# Substitutions in a nanobody against a Listeria helix-turn-helix protein

The starting design was a 116-residue nanobody (VHH) modelled against a largely helical face of a Listeria helix-turn-helix conjugative transposon-like domain-containing protein.

Target sequence, possibly a single domain of the protein: MSKGKYIHFDTLVSAKTGDIVAIQDILNQFRGYIISRSLRTAYRPDGSLYQYIDTDVQHKMETDLIEAIYKFEIR

Starting design: EVQLVESGGGLVQPGRSLTLSCAASGFTVSKATLGWYRQAPGKQRELVAAISGDNTRYADSVKGRFTISRDNAKNSIYLQMNSLRPEDTALYYCAAYDFSTRNIYWGQGTQVTVSS

Structure prediction before any mutation:
Amino acid sequence: MSKGKYIHFDTLVSAKTGDIVAIQDILNQFRGYIISRSLRTAYRPDGSLYQYIDTDVQHKMETDLIEAIYKFEIR
Amino acid sequence: EVQLVESGGGLVQPGRSLTLSCAASGFTVSKATLGWYRQAPGKQRELVAAISGDNTRYADSVKGRFTISRDNAKNSIYLQMNSLRPEDTALYYCAAYDFSTRNIYWGQGTQVTVSS
Repeated sequence: MSKGKYIHFDTLVSAKTGDIVAIQDILNQFRGYIISRSLRTAYRPDGSLYQYIDTDVQHKMETDLIEAIYKFEIR
Repeated sequence: EVQLVESGGGLVQPGRSLTLSCAASGFTVSKATLGWYRQAPGKQRELVAAISGDNTRYADSVKGRFTISRDNAKNSIYLQMNSLRPEDTALYYCAAYDFSTRNIYWGQGTQVTVSS
């Protein structure tokens, strides 16, 4: 089953220090959401519809998530 | 195929400087999350510095002495290490998170030895 969007405190603390393994874990937890917001619909020459992932949007969302992790204040 | 190749390590006296380089192939460093890690004998690997977009992070033990940077034209990152101390002696690794494969890639490491 898909995982919820709960981030363990230890993972967030490690990711905030720049730890790439912790950042990967967080990005994996949000992957389904990021992909769903990156889907676009287009037309083929014959008029049929298809979906594709807009990789520029996907990368922007991933970068924004990393920036949000860095800015998050932990007490 | 993703590759990371470190260079620039060596034997230096305390107080001197070194610049480590990490040349990347198989992905674009400007669109990745990268970092420098180090491991001394008998110790766990530790994050030294990280760069993602315009954001940089440093371990407390190196703040003010080490600077991570990125050169997009050379597809490389660097670690400028100033005021080196014996406790900085370690094998230094470059690491990258590749967004397309969602894998972490590691270099082979370059040895830095700080000894009088």

Nothing was measured in a lab: all structures and outcomes were computed predictions. Residues are numbered sequentially along each chain, without an antibody numbering scheme.

Binder Thr33, Tyr37 and Ile104 gathered around target Ile20, and Tyr37, a framework residue, also hydrogen-bonded to target Asp19. Binder Leu47, Ala50 and Arg57 covered the adjoining target loop around Gly18, while binder Asn55 and Arg57 met target Tyr70. From CDR3, Tyr97, Phe99 and Arg102 spread across the helical surface that included target Gln24, Leu27, Glu62 and Ile66. Each trial altered the best binder so far, called the working design, and was compared with it.

## Trial 1: p.Ser52Trp

The predicted consequence of p.Ser52Trp was weakened binding. Ser52 in CDR2 had only grazed target Ile66 and Tyr70. Tryptophan offered far more nonpolar surface but needed far more room. The variant could not be placed reliably on the target, so no contacts explained the loss, and the starting design was kept.

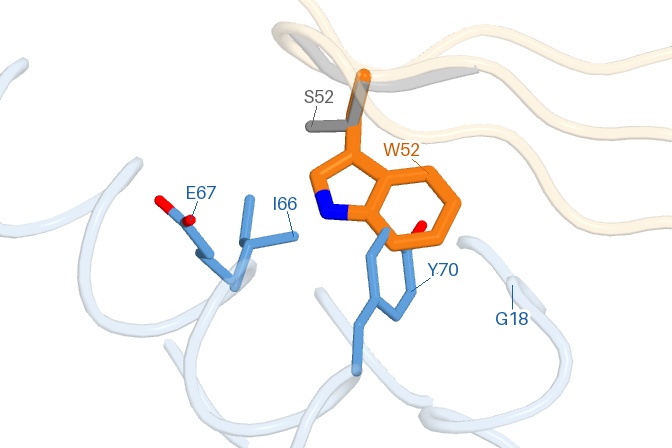
Binder p.Ser52Trp laid onto the earlier pose, with the old side chain gray, the new one orange, and target Gly18, Ile66, Glu67 and Tyr70 blue. Each close-up shows one of several predicted models, with close polar atoms joined by dashes; the text follows the consensus of the predictions, so the two can differ.

## Trial 2: p.Ser52Pro/p.Phe99Leu

In the model, p.Ser52Pro/p.Phe99Leu appeared to leave the nanobody worse at binding. Phe99 in CDR3 had rested against target Leu27, His59, Glu62 and Ile66. Leucine may have covered that patch less fully, or proline may have distorted CDR2. No dependable complex emerged to show either effect, and neither substitution was kept.

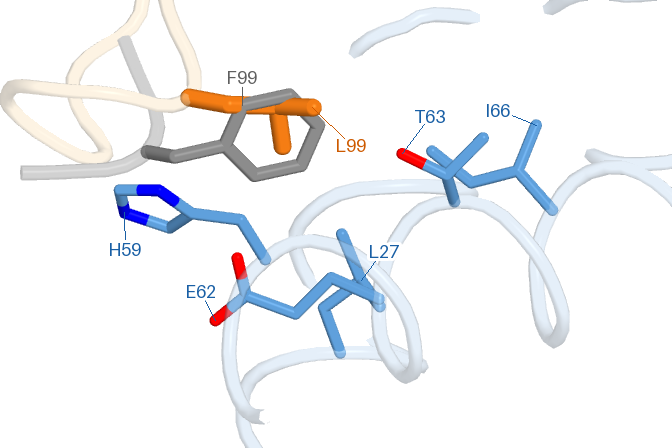
Binder p.Phe99Leu with target Leu27, His59, Glu62, Thr63 and Ile66.

## Trial 3: p.Asn55His/p.Ala96Val

In the p.Asn55His/p.Ala96Val variant, predicted recognition of the target was poorer. Asn55 in CDR2 had leaned on target Tyr70, and Ala96 in CDR3 had just reached target Ile20. Both replacements added bulk, which made crowding a possible cause, but the variant's placement was too uncertain to tell. The pair was dropped.

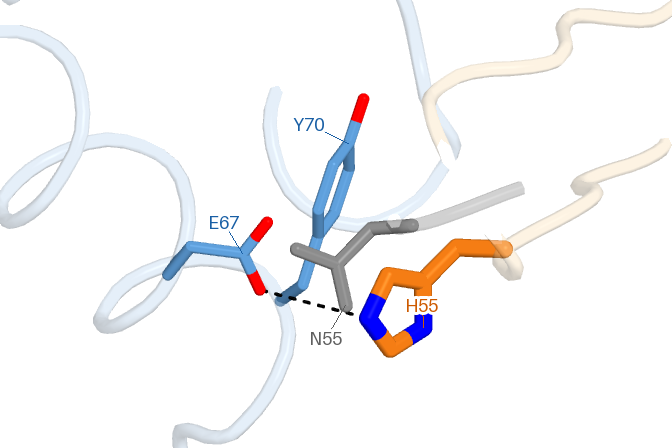
Binder p.Asn55His with target Glu67 and Tyr70.

## Trial 4: p.Asn55Ser/p.Thr101Ser

The computed effect of p.Asn55Ser/p.Thr101Ser on binding was about neutral. Binder residue 55 traded target Tyr70 for Glu67, while CDR3 residue 101 had no consistent contact in either form. Binder Thr33 switched from target Ile20 to Ile66, and binder Tyr37 exchanged its hydrogen bonds to target Asp19 and Ile20 for one to the Gly18 backbone. Gains and losses may have balanced, and the working design stayed unchanged.

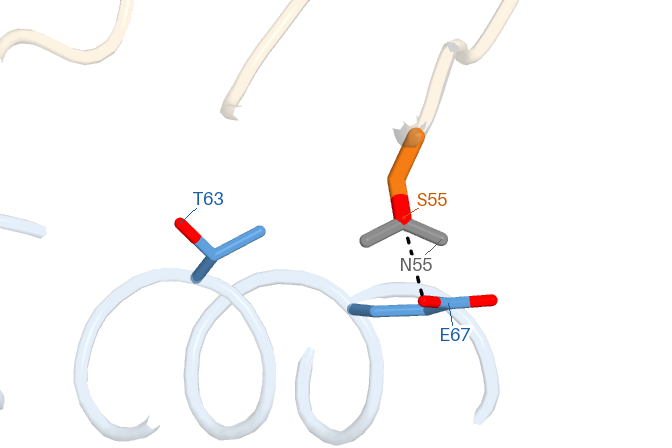
Binder p.Asn55Ser with target Thr63 and Glu67, the old binder laid onto the new pose.

## Trial 5: p.Asn55Arg/p.Ile104Thr

Given p.Asn55Arg/p.Ile104Thr, the model expected diminished binding. Ile104 in CDR3 had covered target Ile20, Val21 and Gln24, a mostly nonpolar patch that plausibly suited the smaller, more polar threonine less well. Arginine also brought length and charge to a position beside target Tyr70. The variant found no convincing fit, so the cause stayed open, and both were discarded.

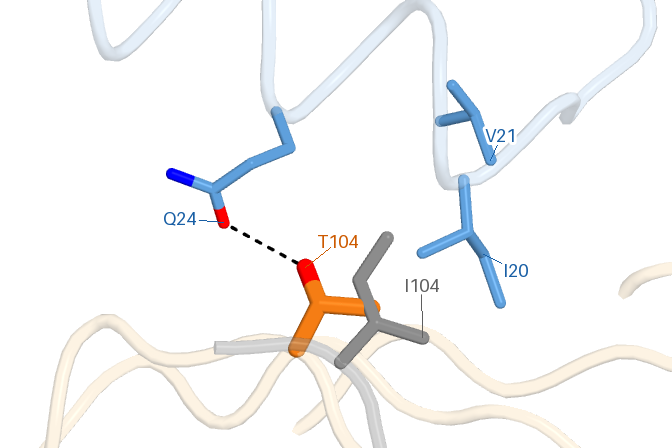
Binder p.Ile104Thr with target Ile20, Val21 and Gln24.

## Trial 6: p.Arg57Phe

By prediction, p.Arg57Phe likely made the nanobody a looser binder than the working design. Arg57 in CDR2 had hydrogen-bonded to the backbone of target Lys16 and lain along target Thr17, Gly18 and Tyr70. The new contacts could not be established, but a phenyl ring cannot donate that hydrogen bond, which may explain the loss. Arginine stayed.

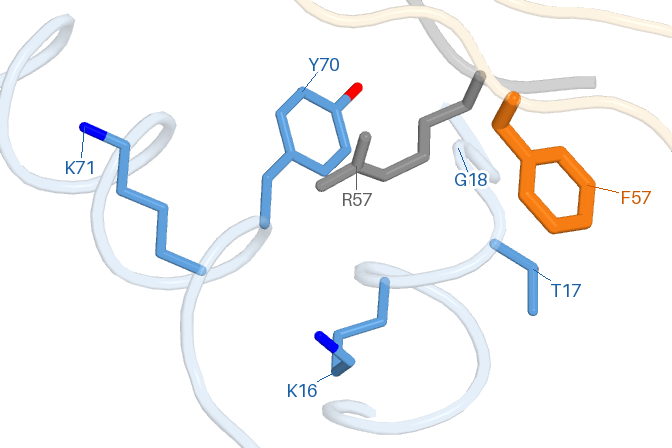
Binder p.Arg57Phe with target Lys16, Thr17, Gly18, Tyr70 and Lys71.

## Trial 7: p.Thr33Ile/p.Leu34Ala

The predicted consequence of p.Thr33Ile/p.Leu34Ala was greatly strengthened binding. In CDR1, Thr33 had contacted only target Ile20, whereas Ile33 reached target Ile20, Ile23 and Ile66. Replacing a hydroxyl with hydrocarbon probably suited this cluster of isoleucines, whose side chains offer no hydrogen-bond partner. Binder residue 34 merely brushed target Ile20 before and after. The contacts pointed toward binder Ile33, although it was not tested alone. The variant became the working design.

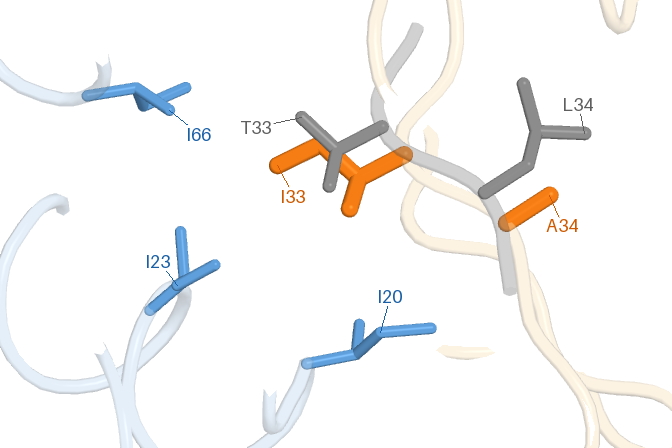
Binder p.Thr33Ile/p.Leu34Ala with target Ile20, Ile23 and Ile66.

## Trial 8: p.Gly35Gln/p.Arg102Gln

In the model, p.Gly35Gln/p.Arg102Gln appeared to leave the nanobody far worse at binding. In CDR1, Gly35 had hardly met target Ile20, while Gln35 pressed against it and hydrogen-bonded to the target Gly18 backbone. In CDR3, Gln102 replaced a like-charge approach to target Arg31 with a hydrogen bond. However, binder Ile33, Tyr37 and Ala50 lost their respective contacts with target Ile20, Asp19 and Gly18. Those losses may have outweighed the new bonds, and the pair was dropped.

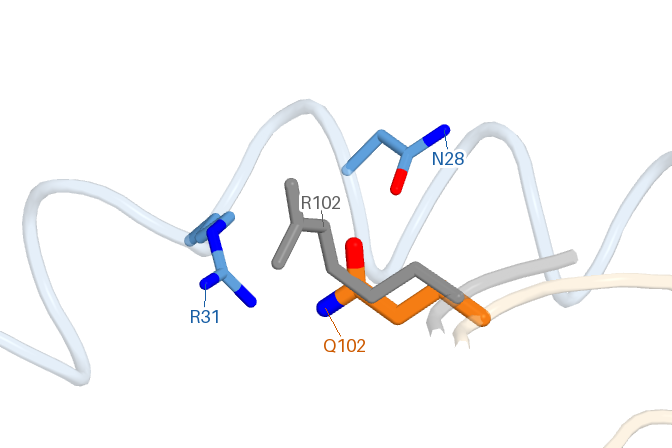
Binder p.Arg102Gln with target Asn28 and Arg31.

## Trial 9: p.Asn55Ser/p.Ile104Thr

In the p.Asn55Ser/p.Ile104Thr variant, modelled recognition of the target was poorer. The shorter binder Ser55 retained only a glancing contact with target Tyr70. Binder Thr104 stayed on target Ile20 and hydrogen-bonded to target Gln24, but let go of target Val21. The polar bond apparently did not repay the reduced packing at the two positions, and neither substitution was kept.

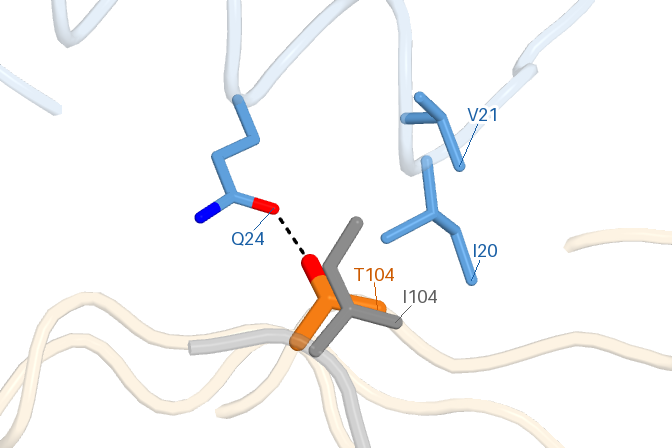
Binder p.Ile104Thr with target Ile20, Val21 and Gln24.

## Trial 10: p.Asn55Ser/p.Ile104Arg

The computed effect of p.Asn55Ser/p.Ile104Arg on binding was detrimental. Binder Ser55 again scarcely reached target Tyr70. Binder Arg104 kept isoleucine's contacts with target Ile20 and Val21 and hydrogen-bonded to target Gln24. Elsewhere, binder Arg57 left target Gly18, and binder Phe99 traded target Leu27 for His59. Either substitution could have been responsible, and both were set aside.

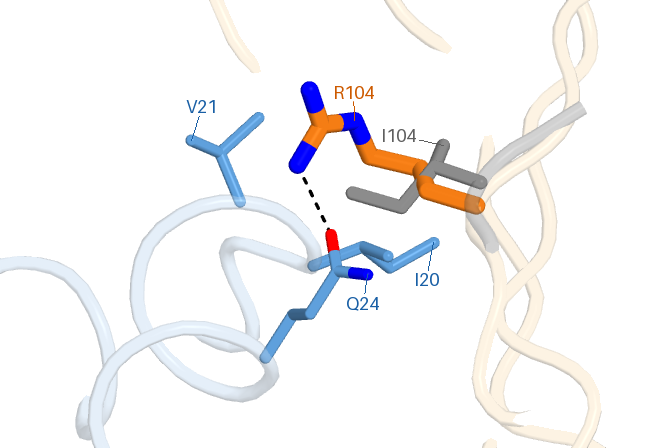
Binder p.Ile104Arg with target Ile20, Val21 and Gln24.

## Trial 11: p.Phe99Pro/p.Ile104Thr

Given p.Phe99Pro/p.Ile104Thr, the model expected sharply diminished binding. Binder Phe99 had covered target Leu27, Glu62 and Ile66, and binder Ile104 the patch around target Val21. The pair removed much of CDR3's nonpolar surface, and proline may also have reshaped the loop, though no trustworthy complex was available to confirm this. The working design was retained.

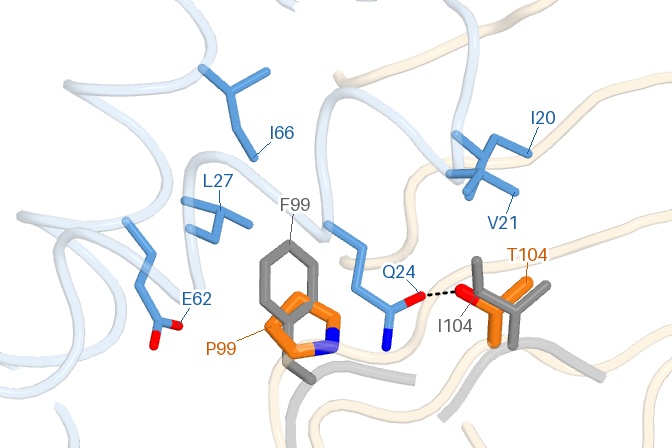
Binder p.Phe99Pro/p.Ile104Thr with target Ile20, Val21, Gln24, Leu27, Glu62 and Ile66.

## Trial 12: p.Ile104Arg

On its own, p.Ile104Arg likely made the nanobody a looser binder than the working design, according to the prediction. Binder Arg104 again contacted target Ile20 and Val21 and added a hydrogen bond to target Gln24, while binder Phe99 left target Leu27 for His59. Arginine was therefore unfavorable even without p.Asn55Ser, perhaps because a flexible, charged side chain matched this nonpolar patch less well than compact isoleucine. Binder Ile104 stayed.

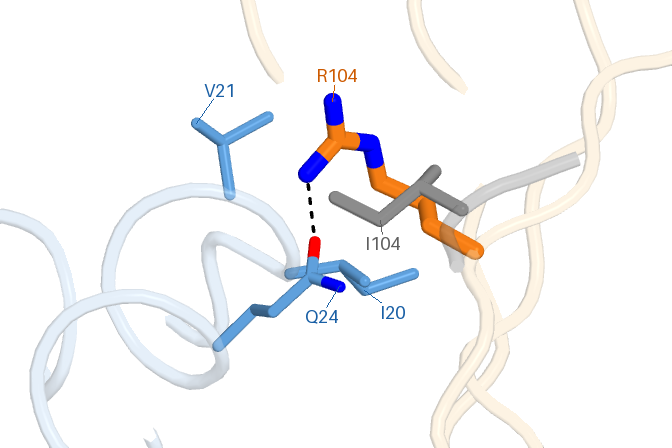
Binder p.Ile104Arg with target Ile20, Val21 and Gln24.

## Trial 13: p.Phe99Thr/p.Arg102Gly

The predicted consequence of p.Phe99Thr/p.Arg102Gly was severely weakened binding. CDR3 lost both the ring that had met target Leu27, Glu62 and Ile66 and the long side chain that had lain against target Arg31. Glycine may also have made the loop more mobile. The variant's position on the target remained unresolved, and the pair was discarded.

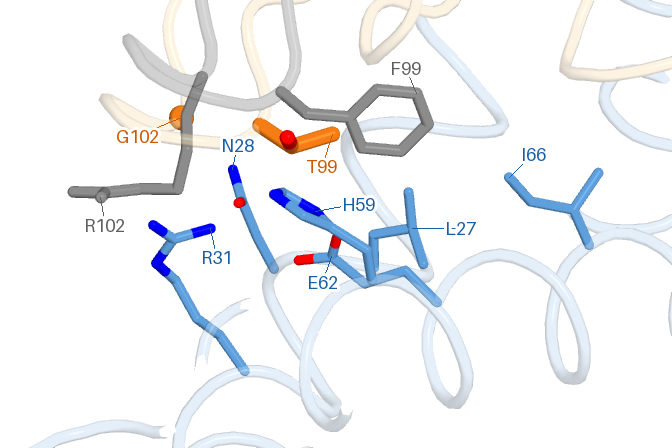
Binder p.Phe99Thr/p.Arg102Gly with target Leu27, Asn28, Arg31, His59, Glu62 and Ile66.

## Trial 14: p.Gly35Ala/p.Arg102Lys

In the model, p.Gly35Ala/p.Arg102Lys appeared to leave the nanobody about as good at binding as before. Binder Ala35, like glycine, only skimmed target Ile20. Binder Lys102 kept the backbone hydrogen bond to target Gln24 and gave up target Arg31 for a salt bridge with target Glu62. An added methyl group and a charge-preserving exchange thus seemed tolerable together, but they were not carried forward.

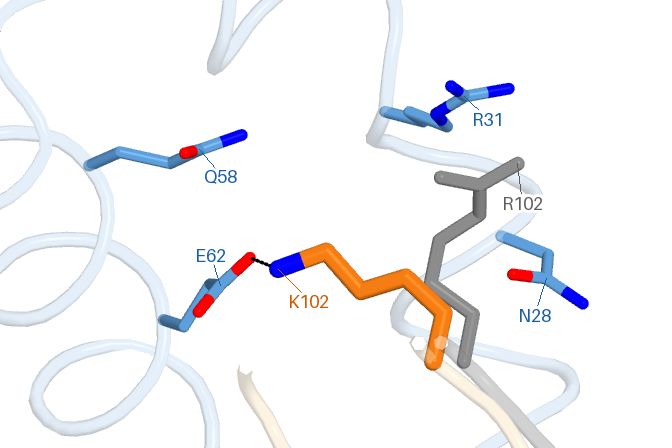
Binder p.Arg102Lys with target Asn28, Arg31, Gln58 and Glu62.

## Trial 15: p.Ser52Trp

In the p.Ser52Trp variant, predicted recognition of the target was better. Where binder Ser52 had only grazed target Ile66 and Tyr70, the broad indole ring lay along the target helix at Thr63, Ile66, Glu67 and Tyr70. Binder Arg102 also gained a salt bridge with target Glu62, and binder Trp106 reached target Val21.

The same substitution had been unfavorable in trial 1, in a binder that differed only by lacking p.Thr33Ile/p.Leu34Ala. That pair may have seated the nanobody well enough for the ring to be useful. Trp52 joined the working design.

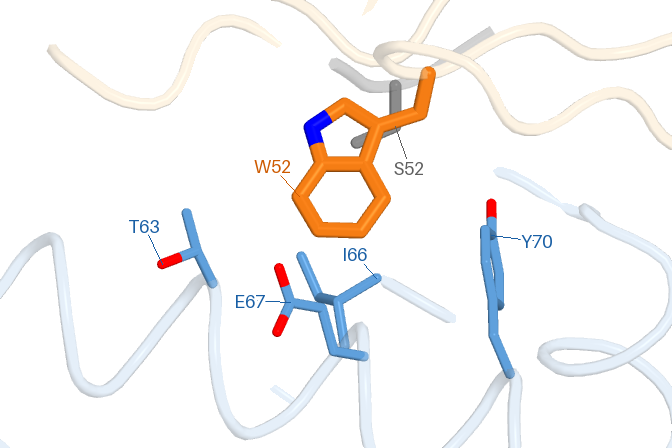
Binder p.Ser52Trp with target Thr63, Ile66, Glu67 and Tyr70.

## Trial 16: p.Gly35Met

The computed effect of p.Gly35Met on binding was detrimental. Methionine made fuller contact with target Ile20 than glycine had, but binder Ile33 moved from target Ile20 and Ile23 to Ile66. Binder Tyr37 also swapped its hydrogen bond to target Asp19 for one to the Gly18 backbone. This single substitution suggested that bulk at binder position 35 displaced better-placed neighbors, and glycine was kept.

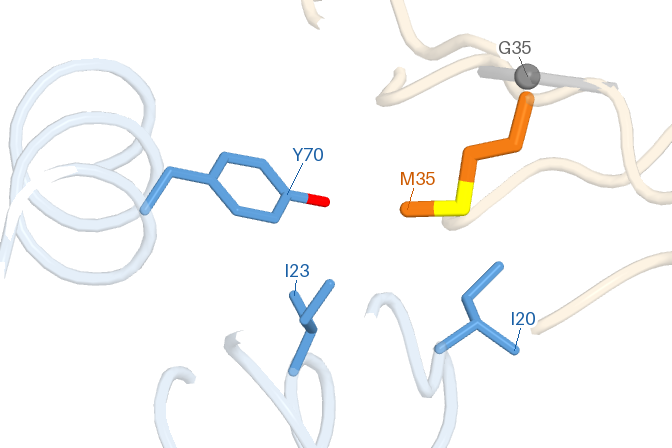
Binder p.Gly35Met with target Ile20, Ile23 and Tyr70, the old binder laid onto the new pose.

## Trial 17: p.Gly35Tyr/p.Phe99Ser

Given p.Gly35Tyr/p.Phe99Ser, the model expected greatly diminished binding. The nanobody shifted on the target, with binder Tyr35 taking over target Ile20 and Ile23 from binder Ile33, and binder Tyr37 again losing target Asp19. Binder Ser99 offered a hydrogen bond to target Glu62 where phenylalanine had spanned target His59, Glu62, Thr63 and Ile66. Crowding at one site and lost packing at the other probably combined, and both substitutions were dropped.

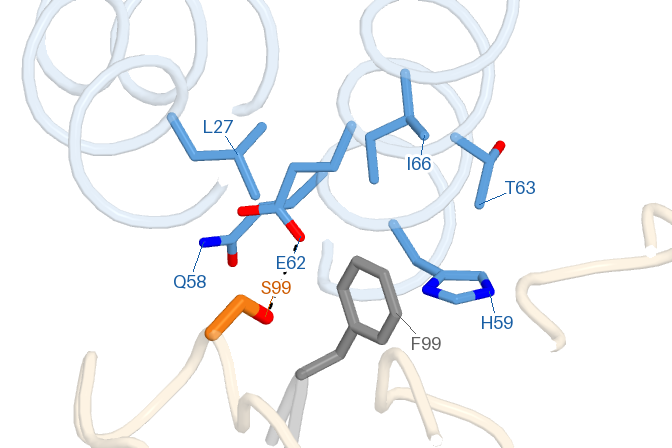
Binder p.Phe99Ser with target Leu27, Gln58, His59, Glu62, Thr63 and Ile66.

## Trial 18: p.Lys31Asn/p.Ala34Leu

By prediction, p.Lys31Asn/p.Ala34Leu likely made the nanobody a tighter binder than the working design. In CDR1, Lys31 had made no lasting contact, and Asn31 came only lightly against target His59. Restoring the starting leucine at binder position 34 removed a faint contact with target Ile20. Binder Leu47 gained target Thr17, while binder Arg57 and Trp106 lost target Gly18 and Val21, respectively. These small changes did not explain the gain. Both substitutions were kept.

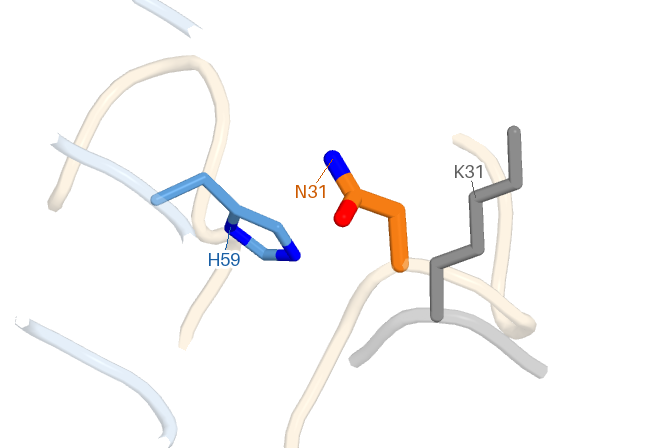
Binder p.Lys31Asn with target His59.

## Final design: p.Lys31Asn/p.Thr33Ile/p.Ser52Trp

The trial 18 variant was the best overall, with predicted binding far better than the start and a confidently modelled interface. Because binder position 34 had returned to leucine, three substitutions remained.

Final sequence: EVQLVESGGGLVQPGRSLTLSCAASGFTVSNAILGWYRQAPGKQRELVAAIWGDNTRYADSVKGRFTISRDNAKNSIYLQMNSLRPEDTALYYCAAYDFSTRNIYWGQGTQVTVSS

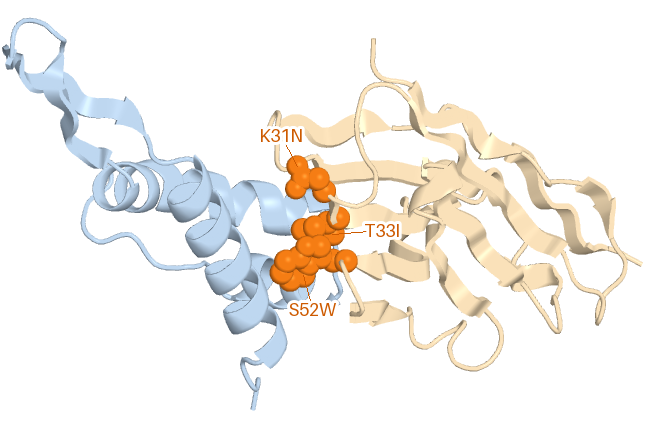
The whole final complex, with the target pale blue, the binder pale orange, and the side chains that differ from the start as orange spheres.

## What this target wants from a binder

The predictions favored nonpolar side chains around target Ile20, with binder Ile33 extending to target Ile23 and binder Ile104 covering target Val21. Along the target helix from His59 to Tyr70 they favored aromatic rings, namely binder Phe99 and Trp52, although tryptophan helped only after CDR1 had changed. Polar contacts bordered this core: binder Tyr37 bonded to target Asp19, binder Arg57 to the target Lys16 backbone, and a positive side chain at binder position 102 paired with target Glu62. Binder Leu47, Ala50, Asn55 and Tyr97 completed the surface.

The predictions favored keeping binder position 35 as small as glycine or alanine, since every larger residue tried there came with the loss of its neighbors' contacts to target Ile20 and Asp19. They disfavored phenylalanine at binder position 57 and arginine at 104. Variants carrying binder Thr104 or lacking Phe99 also fared worse, though always alongside a second substitution. A new hydrogen bond was generally a poor trade when it came at the expense of established packing.